# Fitting a minibinder to a replication initiation factor domain

Nonpolar side chains tend to pack together away from water, while charged ones need water or an opposite charge nearby. This site, on a replication initiation factor domain-containing protein from Bacilli, presents both kinds: a nonpolar patch lies beside a cluster of lysines and arginines.

Target sequence: MDDFKDELIKFSRIRKAALRSEFTSRWNKWDELNSRSTGDGKLLGQTMYFGSQTSDIFCRIYDKALEQKRKVKDKDKEIPEKWTRLEIVYRKERAKMLALHMIECSNVGLVIRRTLQQYIRFVQRPKNSKDSNKSRWKTAKWWERLLENVEPLKLTVKRQDKTVDEMIKWLDKQIGPTLATVVTALDGEINWLYKLISNGNTRLKNKHQQAIFQYQQEREKKQRKHKGDENG

Starting 88-residue minibinder: GEEAFMEALAEAFIAGPDFGGPQSRIEIMNQMSSDEMVQLQAALLEALREALENDDDDDDDDDSDRRIEVIIRLLFDLEEIFEARRRA

Predicted complex (target, then binder):
């Protein structure tokens, strides 16, 4: 998310608010990293990190104009005097949850704003500060304008385990052509497949055992209903 | 939509270095028409759906996680280009 003229994401404003603790966040800490020249101490780069850089989700906000002035070799290129960039890094399970949202929602452009709505809120300190509970303070207007009233994005790590029927559909769609290829190459020989299943049986995990149990419970319910109908 | 030219192009972008490297990827995206970019976005979303369906939680298979993360980055790259064109 780029802001070339600092109209929506003003780096100095965010930094000032962060230093004054004028925000609430699901990230418990933030860091500031400054890169300086050894020769003269000039600032070469400035970045704020909300959340740990090793976590599955974090936000970094940096002075892009400063970064580009250091990296660009072509002196004729115009670099905006003010240029803030905000990035969210999604990894592992957070990336998978984001991917589910992107598939369901056709508007990919909103996911950054929706993530920010879930994770961080810059607030306005009341002039008559009798209330120390930041959750009751108003959202800063510049932050509201950035987020444009989007709904929060739920990125909680909770995945439903596959059922046996879903596993069968997955095998048919994703593995079927590969199985057909191997069987065809082996002139219809399938003994290797029985070995593959036997080896796989030694690697079953809790989710597989749960799927088997659920399938067998539902099959047992159908057998009880069918048996009762035959006796009636 | 199974086998399409855009599916092949999407896989080339996901592979990145094999298609001509990162700079070539960004340059190719910027040369595409808006209609072609919409088709690429659709192909990338389909690849993302397939990657989620093929995901194996039982292994620490960084290749599957990495593929999902690369596709997400490409979708964000496309969205930035779309936004830049809307501002123009």
């Amino acid at each position: 998310m780029d802001d070339f003229k600092d109209e929506l994401i003003k780096f100095s404003r965010i930094r000032k608010a962060a230093l004054r603790s004028e925000f609430t966040s699901r990230w418990n800490k933030w860091d500031e990293l400054n890169s300086r020249s050894t020769g003269d101490g000039k600032l070469l780069g400035q970045t704020m990190y909300f959340g740990s850089q090793t976590s599955d989700i974090f936000c970094r906000i940096y002075d892009k104009a400063l970064e580009q002035k250091r990296k660009v070799k072509d002196k004729d290129k115009e670099i905006p005097e003010k240029w803030t960039r905000l990035e969210i890094v999604y990894r592992k399970e957070r990336a998978k949850m984001l991917a589910l949202h992107m598939i369901e929602c056709s508007n990919v452009g909103l996911v950054i704003r929706r993530t920010l709505q879930q994770y961080i809120r810059f607030v306005q300190r009341p002039k008559n500060s009798k209330d120390s509970n930041k959750s009751r303070w108003k959202t800063a207007k510049w932050w509201e304008r950035l987020l444009e009233n989007v709904e929060p994005l739920k990125l909680t790590v909770k995945r439903q385990d596959k059922t046996v029927d879903e596993m069968i559909k997955w095998l048919d769609k994703q593995i079927g052509p590969t199985l057909a290829t191997v069987v065809t190459a082996l002139d219809g020989e399938i003994n290797w497949l029985y070995k593959l299943i036997s080896n796989g049986n030694t690697r079953l995990k809790n989710k597989h055992q749960q799927a088997i149990f659920q399938y067998q419970q539902e099959r047992e319910k159908k057998q009880r209903k069918h048996k009762g109908d035959e006796n009636g | 939509g199974e086998e399409a030219f855009m599916e092949a192009l999407a896989e080339a972008f996901i592979a990145g270095p094999d298609f001509g490297g990162p700079q070539s990827r960004i340059e190719i995206m910027n040369q595409m028409s808006s209609d072609e970019m919409v088709q690429l976005q659709a192909a990338l979303l389909e690849a993302l759906r397939e990657a989620l369906e093929n995901d194996d939680d039982d292994d620490d298979d960084d290749d599957s996680d990495r593929r999902i993360e690369v596709i997400i980055r490409l979708l964000f790259d496309l969205e930035e280009i779309f936004e830049a064109r809307r501002r123009a």

The binder's third and fourth helices cover the patch around target Met102, and the acidic loop between them faces the cluster. All structures and outcomes here are computed predictions that have not been checked by measurement. Changes always refer to the binder, and each mutant is built from, and compared with, the best design so far.

## D57R, D58L, I72V and L75A

In the loop, Asp57 forms salt bridges with target Arg159 and Lys207, while Asp58 grazes target Lys205, Lys207 and His208. Binder Ile72 rests on target Ala95, Leu98 and Met102, and binder Leu75 shares that methionine.

Modeling suggests that the binder loses much of its affinity. No reliable complex emerges, possibly because the new arginine faces positive charges and the smaller helix side chains cover less of the patch.

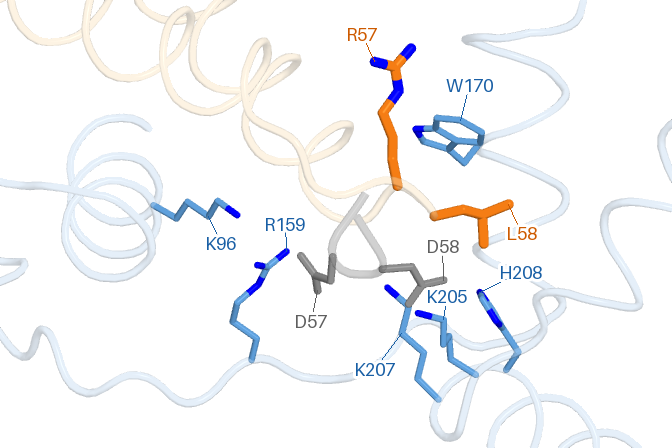
D57R and D58L overlaid on the earlier pose near target Arg159, Lys205 and Lys207, with old side chains gray, new ones orange and target residues blue. Each close-up shows one of several predicted models, with close polar atoms joined by dashes; a bond that most other predictions lack is treated as absent in the text.

## D55E, D57N and F76L

Binder Asp55 pairs with target Lys96 and Arg159, and Asp57 with target Arg159 and Lys207. Binder Phe76 lies against target Tyr90, Leu98, Met102, Val108 and Ile112.

This set seems neutral for predicted binding, so the starting design stays. Glu55 keeps the bridge to target Lys96, Asn57 has no lasting partner, and Leu76 packs only against target Met102. New hydrogen bonds from the loop backbone to target Lys205 and Lys207 may offset the losses.

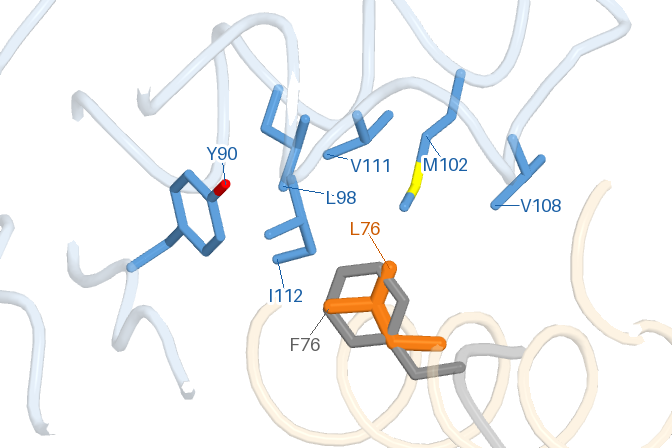
F76L beside target Tyr90, Leu98 and Met102.

## R49F, E53F, D56E and L75W

Binder Arg49 leans on target Ile103, Glu53 pairs with target Lys173, Asp56 brushes target Lys207, and Leu75 meets target Met102.

The predicted consequence for complex formation is a large loss. The binder cannot be placed with confidence; perhaps the bulky aromatic rings keep its helices from seating.

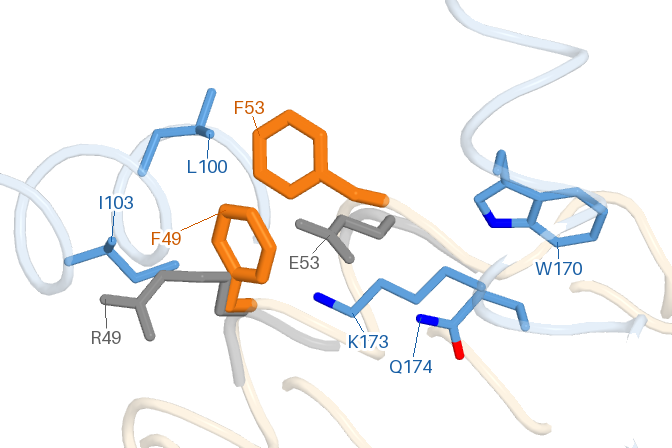
E53F and R49F overlaid on the earlier pose near target Ile103, Trp170 and Lys173.

## R49F, D58K, I68Y and F76M

Binder Arg49 contacts target Ile103, and Asp58 skirts the basic cluster. Binder Ile68 sits on target Ala95 and Lys96, and Phe76 covers the patch around target Tyr90.

Computed binding strength is far lower than for the best design so far. No dependable arrangement shows why, though Lys58 may be repelled by the cluster and Tyr68 may be too large.

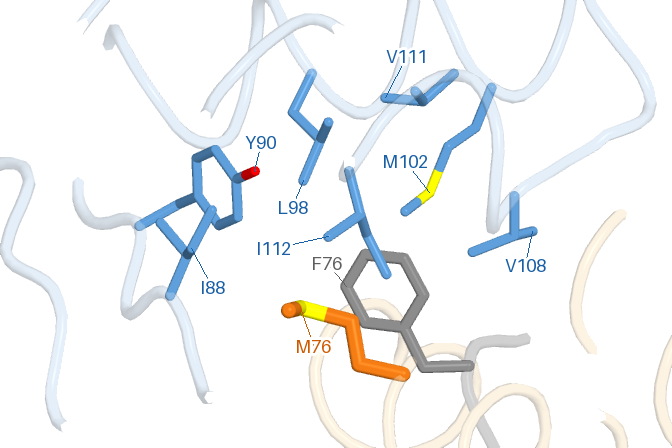
F76M among target Tyr90, Leu98, Met102 and Ile112.

## L48F, D55P and E83N

Binder Leu48 nestles against target Ala99, Met102 and Ile103, and Asp55 bridges to target Lys96 and Arg159. Binder Glu83 has no regular partner.

I read the prediction as a large loss for binding, with the binder's position unresolved. Phenylalanine may crowd the space that leucine fills, while proline removes a charge and restricts the loop backbone.

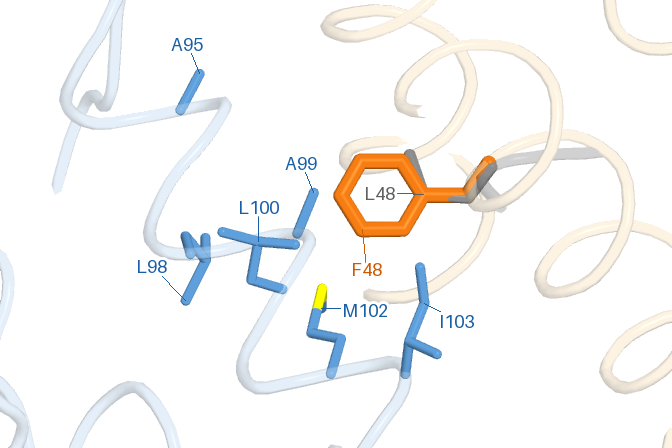
L48F overlaid on the earlier pose near target Ala99, Met102 and Ile103.

## L45D, R49Y, D55Y and E80A

Binder Leu45 and Arg49 touch target Met102 and Ile103, respectively. Binder Asp55 pairs with target Lys96 and Arg159, and Glu80 with target Arg85.

The mutant's modeled grip is much looser, with no trustworthy placement. Putting a carboxylate against methionine while removing salt bridges elsewhere is probably costly.

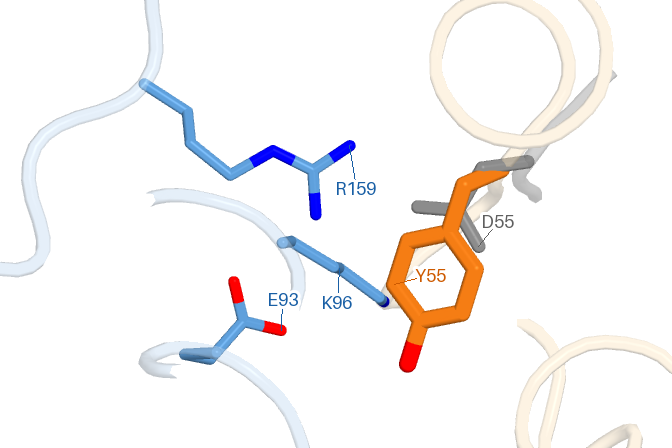
D55Y overlaid on the earlier pose near target Glu93, Lys96 and Arg159.

## L45D, L75R, F76P and E80F

Binder Leu45, Leu75 and Phe76 gather around target Met102, while binder Glu80 pairs with target Arg85.

Modeling suggests a steep fall in affinity and yields no convincing complex. Charges at 45 and 75 would have to shed water against a nonpolar surface, and proline, lacking a backbone NH, likely disturbs the fourth helix.

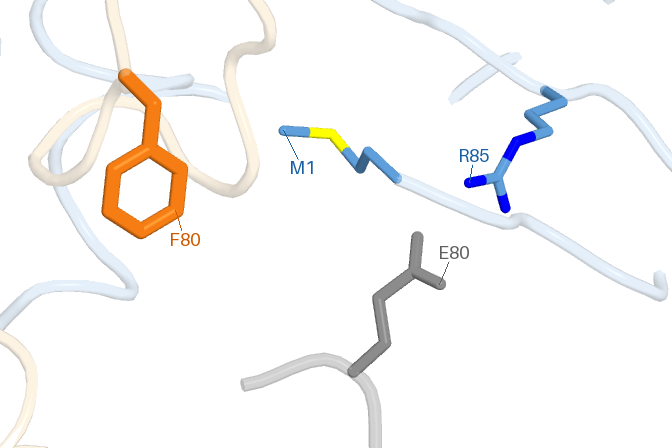
E80F overlaid on the earlier pose near target Met1 and Arg85.

## D56N, E69K and F76I

Binder Asp56 grazes target Lys207, and Phe76 covers the nonpolar patch. Binder Glu69 lies along target Arg91 and hydrogen-bonds to the backbone of target Lys92.

These changes seem to hurt predicted binding badly. The new contacts are uncertain, but Lys69 cannot accept a hydrogen bond as glutamate does and may repel its basic neighbors.

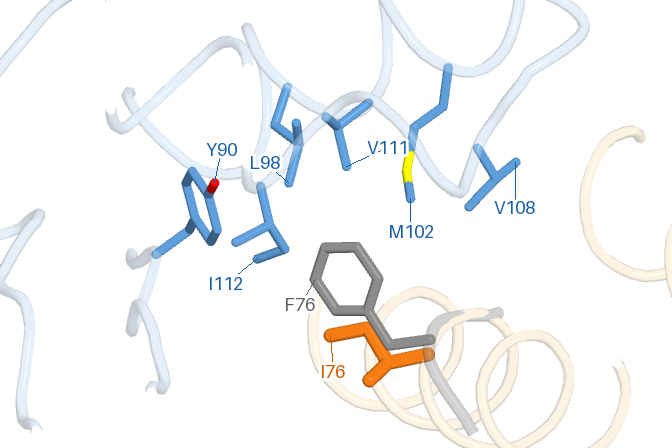
F76I overlaid on the earlier pose near target Tyr90, Met102 and Val108.

## L45P, D55E and D58N

Binder Leu45 rests on target Met102, Asp55 pairs with target Lys96 and Arg159, and Asp58 lightly meets the basic cluster.

For complex formation, the computed result is a loss. The binder shifts: Pro45 only grazes target Ile103, Phe76 leaves target Leu98, Glu55 holds only target Lys96, and Asn58 brushes target Lys205. Since D55E also appears in a neutral mutant, proline in the third helix is the likelier cause.

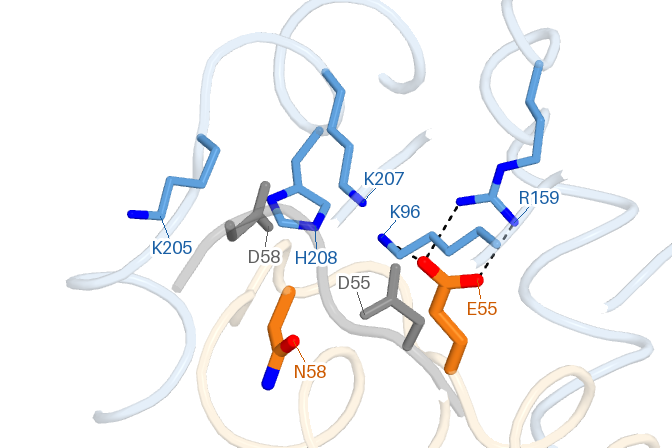
D55E and D58N near target Lys96, Arg159 and Lys205.

## R49M, D55I, D56K and E83D

Binder Arg49 meets target Ile103, Asp55 bridges to target Lys96 and Arg159, and Asp56 just reaches target Lys207. Binder Glu83 makes no lasting contact.

Predicted binding is far weaker than for the best design so far, and no clear arrangement emerges. The less acidic loop may be a poorer match for the basic cluster.

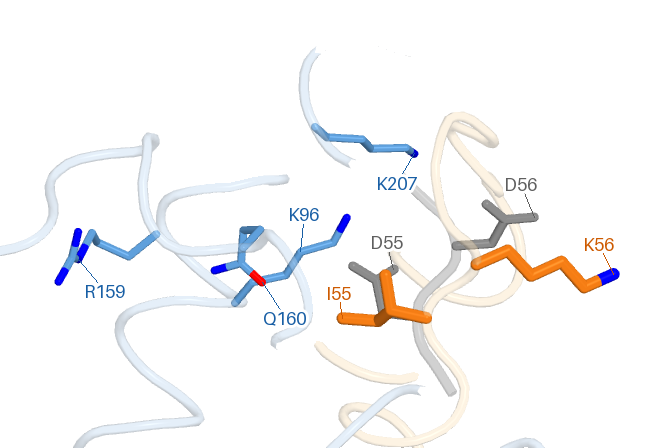
D55I and D56K near target Lys96, Arg159 and Lys207.

## E53D, E69P and F76N

Binder Glu53 pairs with target Lys173, Glu69 contacts target Arg91 and Lys92, and Phe76 occupies the nonpolar patch.

As I read the model, this is a heavy loss for binding, leaving no reliable contacts to inspect. Proline may distort the fourth helix, and asparagine's polar amide probably suits the patch poorly.

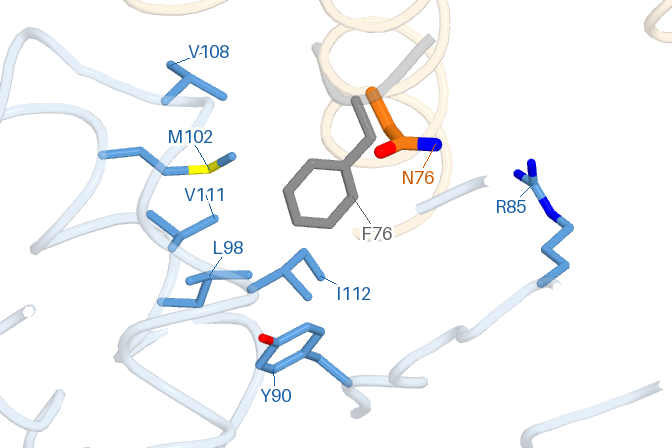
F76N overlaid on the earlier pose near target Tyr90, Leu98 and Ile112.

## Q23E, D63E and D65V

Binder Gln23 and Asp63 have no steady partners, while binder Asp65 forms a salt bridge with target Lys96.

The mutant's predicted grip is tighter, and it becomes the best design so far. Val65 gives up the bridge and rests against target Lys92, Glu23 grazes target Lys71, and Glu63 remains free. Valine may benefit from the hydrocarbon stem of lysine, although no change is tested alone.

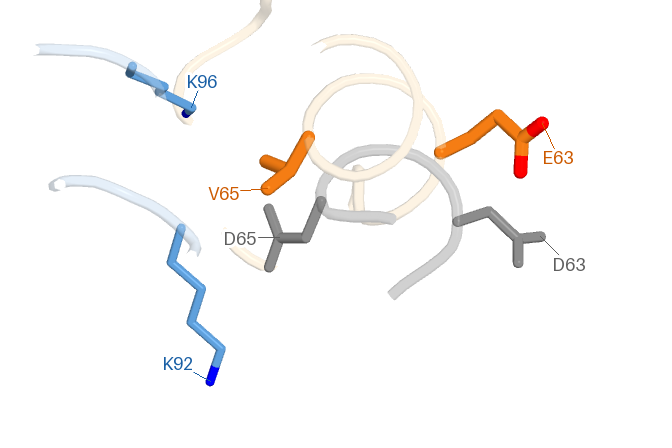
D65V and D63E with target Lys92 and Lys96.

## D60P, F76L, E80S and A84R

In the updated design, binder Asp60 pairs with target Lys205, and Phe76 touches target Tyr90, Leu98, Val108 and Ile112. Binder Glu80 bridges to target Arg85 but lies near the like-charged target Asp2. Binder Ala84 has no regular contact.

Modeling suggests that the binder gains affinity, and all four changes carry forward. Leu76 fits against target Tyr90, Met102, Val111 and Ile112, Ser80 hydrogen-bonds to target Asp2, and Arg84 lies on target Phe4. Pro60 has no lasting partner.

Elsewhere, binder Glu27 gains a bridge to target Lys77 and binder Leu45 and Leu48 settle onto target Met102, while binder Val65 and Ile68 release target Lys92 and Lys96, respectively. Relieved repulsion and rearranged packing may both contribute. F76L also belongs to a neutral mutant, so it cannot take the credit alone.

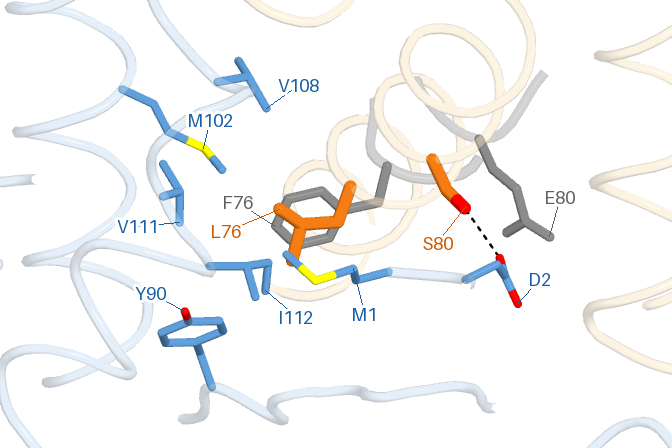
F76L and E80S near target Asp2, Tyr90, Met102 and Val111.

## E79Q, E83I and R87L

Binder Glu79 rests on target Val108 and Gly109, and Glu83 now pairs with target Arg113. Binder Arg87 bridges to target Asp3 and hydrogen-bonds to the backbone of target Asp2.

This combination seems to hurt modeled binding severely. The binder shifts, with Gln79 adding target Ile112, Ile83 meeting target Met1 and Val150, and Leu87 meeting target Leu8 and Asn149. Binder Glu27 loses target Lys77, and binder Asn54 loses contacts with target Trp170 and Gln174. The new packing apparently cannot repay the lost polar interactions.

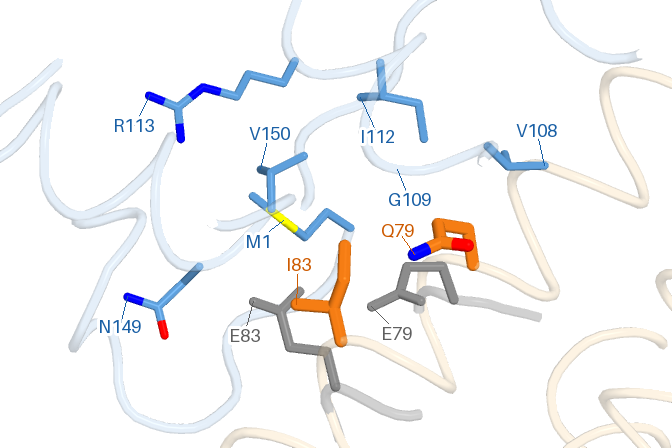
E79Q and E83I near target Val108, Arg113 and Val150.

## I72V, E83I and R87L

Binder Ile72 touches target Ala95, Leu98 and Met102. Binder Glu83 pairs with target Arg113, and Arg87 holds target Asp2 and Asp3.

The expected effect on complex formation is a large loss. In a shifted complex, Val72 meets target Leu98 and Ala99, Ile83 target Asn149 and Val150, and Leu87 target Leu8. Binder Asp55 loses its bridge to target Arg159. The changes shared with the previous mutant suggest that charges at 83 and 87 help align the binder.

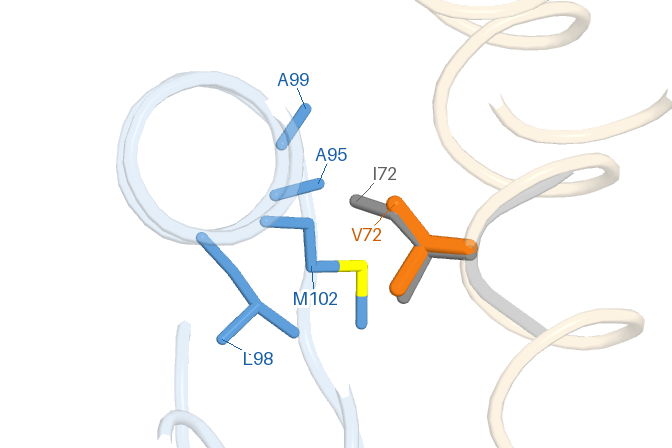
I72V near target Ala95, Leu98, Ala99 and Met102, with the old binder overlaid on the new pose.

## L48I, I72F and R84I

Binder Leu48 contacts target Ala99, Met102 and Ile103, while Ile72 contacts target Ala95, Leu98 and Met102. Binder Arg84 lies on target Phe4.

Computed binding strength falls far below that of the best design so far, with no credible placement. Altered branching at 48 and extra bulk at 72 may spoil a close fit, even though both stay nonpolar.

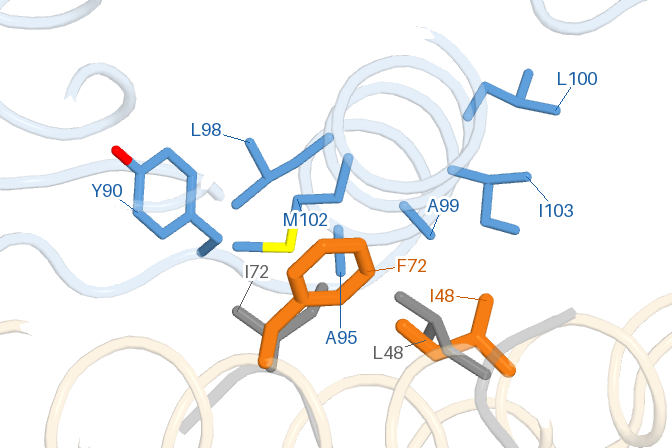
I72F and L48I overlaid on the earlier pose near target Leu98, Ala99 and Met102.

## L48W, D58E and R87L

Binder Leu48 sits against target Ala99, Met102 and Ile103. Binder Asp58 now bridges to target Lys205 and Lys207 and hydrogen-bonds to target His208, while binder Arg87 holds target Asp2 and Asp3.

I take the prediction as a major loss for binding. The geometry is uncertain, but tryptophan may overfill its space, and Leu87 cannot pair with an acid.

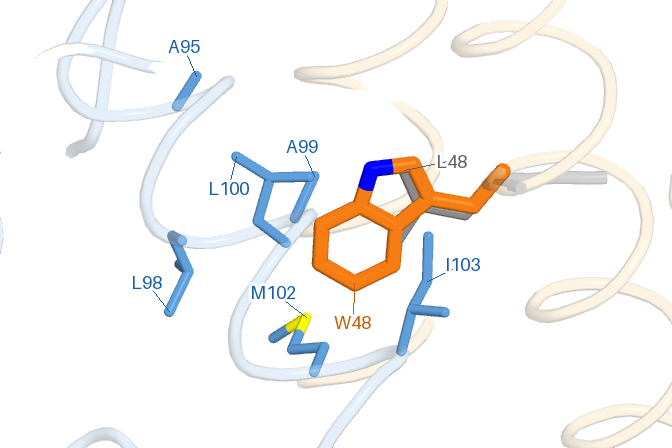
L48W overlaid on the earlier pose near target Ala99, Met102 and Ile103.

## What this target wants from a binder

The best design overall carries Q23E, D60P, D63E, D65V, F76L, E80S and A84R. It is predicted to bind better than the start, with a confidently modeled interface.

Final sequence: GEEAFMEALAEAFIAGPDFGGPESRIEIMNQMSSDEMVQLQAALLEALREALENDDDDDPDDESVRRIEVIIRLLLDLESIFERRRRA

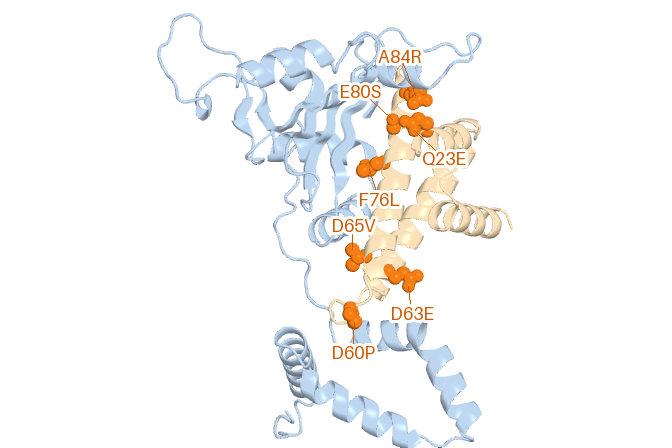
The final complex, with the target pale blue, the binder pale orange and side chains that differ from the start as orange spheres.

The predictions favor a core of medium-sized aliphatic side chains: binder Leu45, Leu48, Leu52, Ile68, Ile72, Leu75 and Leu76 cover the target surface around Ala95, Ala99, Met102 and Ile112. Position 76 also accommodates phenylalanine.

Around that core, they favor complementary polar groups. Binder Asp55, Asp57 and Asp58 face target Lys96, Arg159, Lys205 and Lys207, although one mutant tolerates Glu55 with Asn57. Binder Glu69 meets the backbone of target Lys92. Farther along the fourth helix, the favored set is a small polar residue at 80 for target Asp2, an acid at 83 for target Arg113, and arginines at 84 and 87 for target Phe4 and Asp3.

Because every mutant combines changes, warnings about single positions remain inferences. The predictions favor avoiding proline within the contacting helices, charges in the nonpolar core, aromatic rings at 48, 49, 68 and 72, positive charges in the acidic loop, and nonpolar replacements at 55, 83 and 87.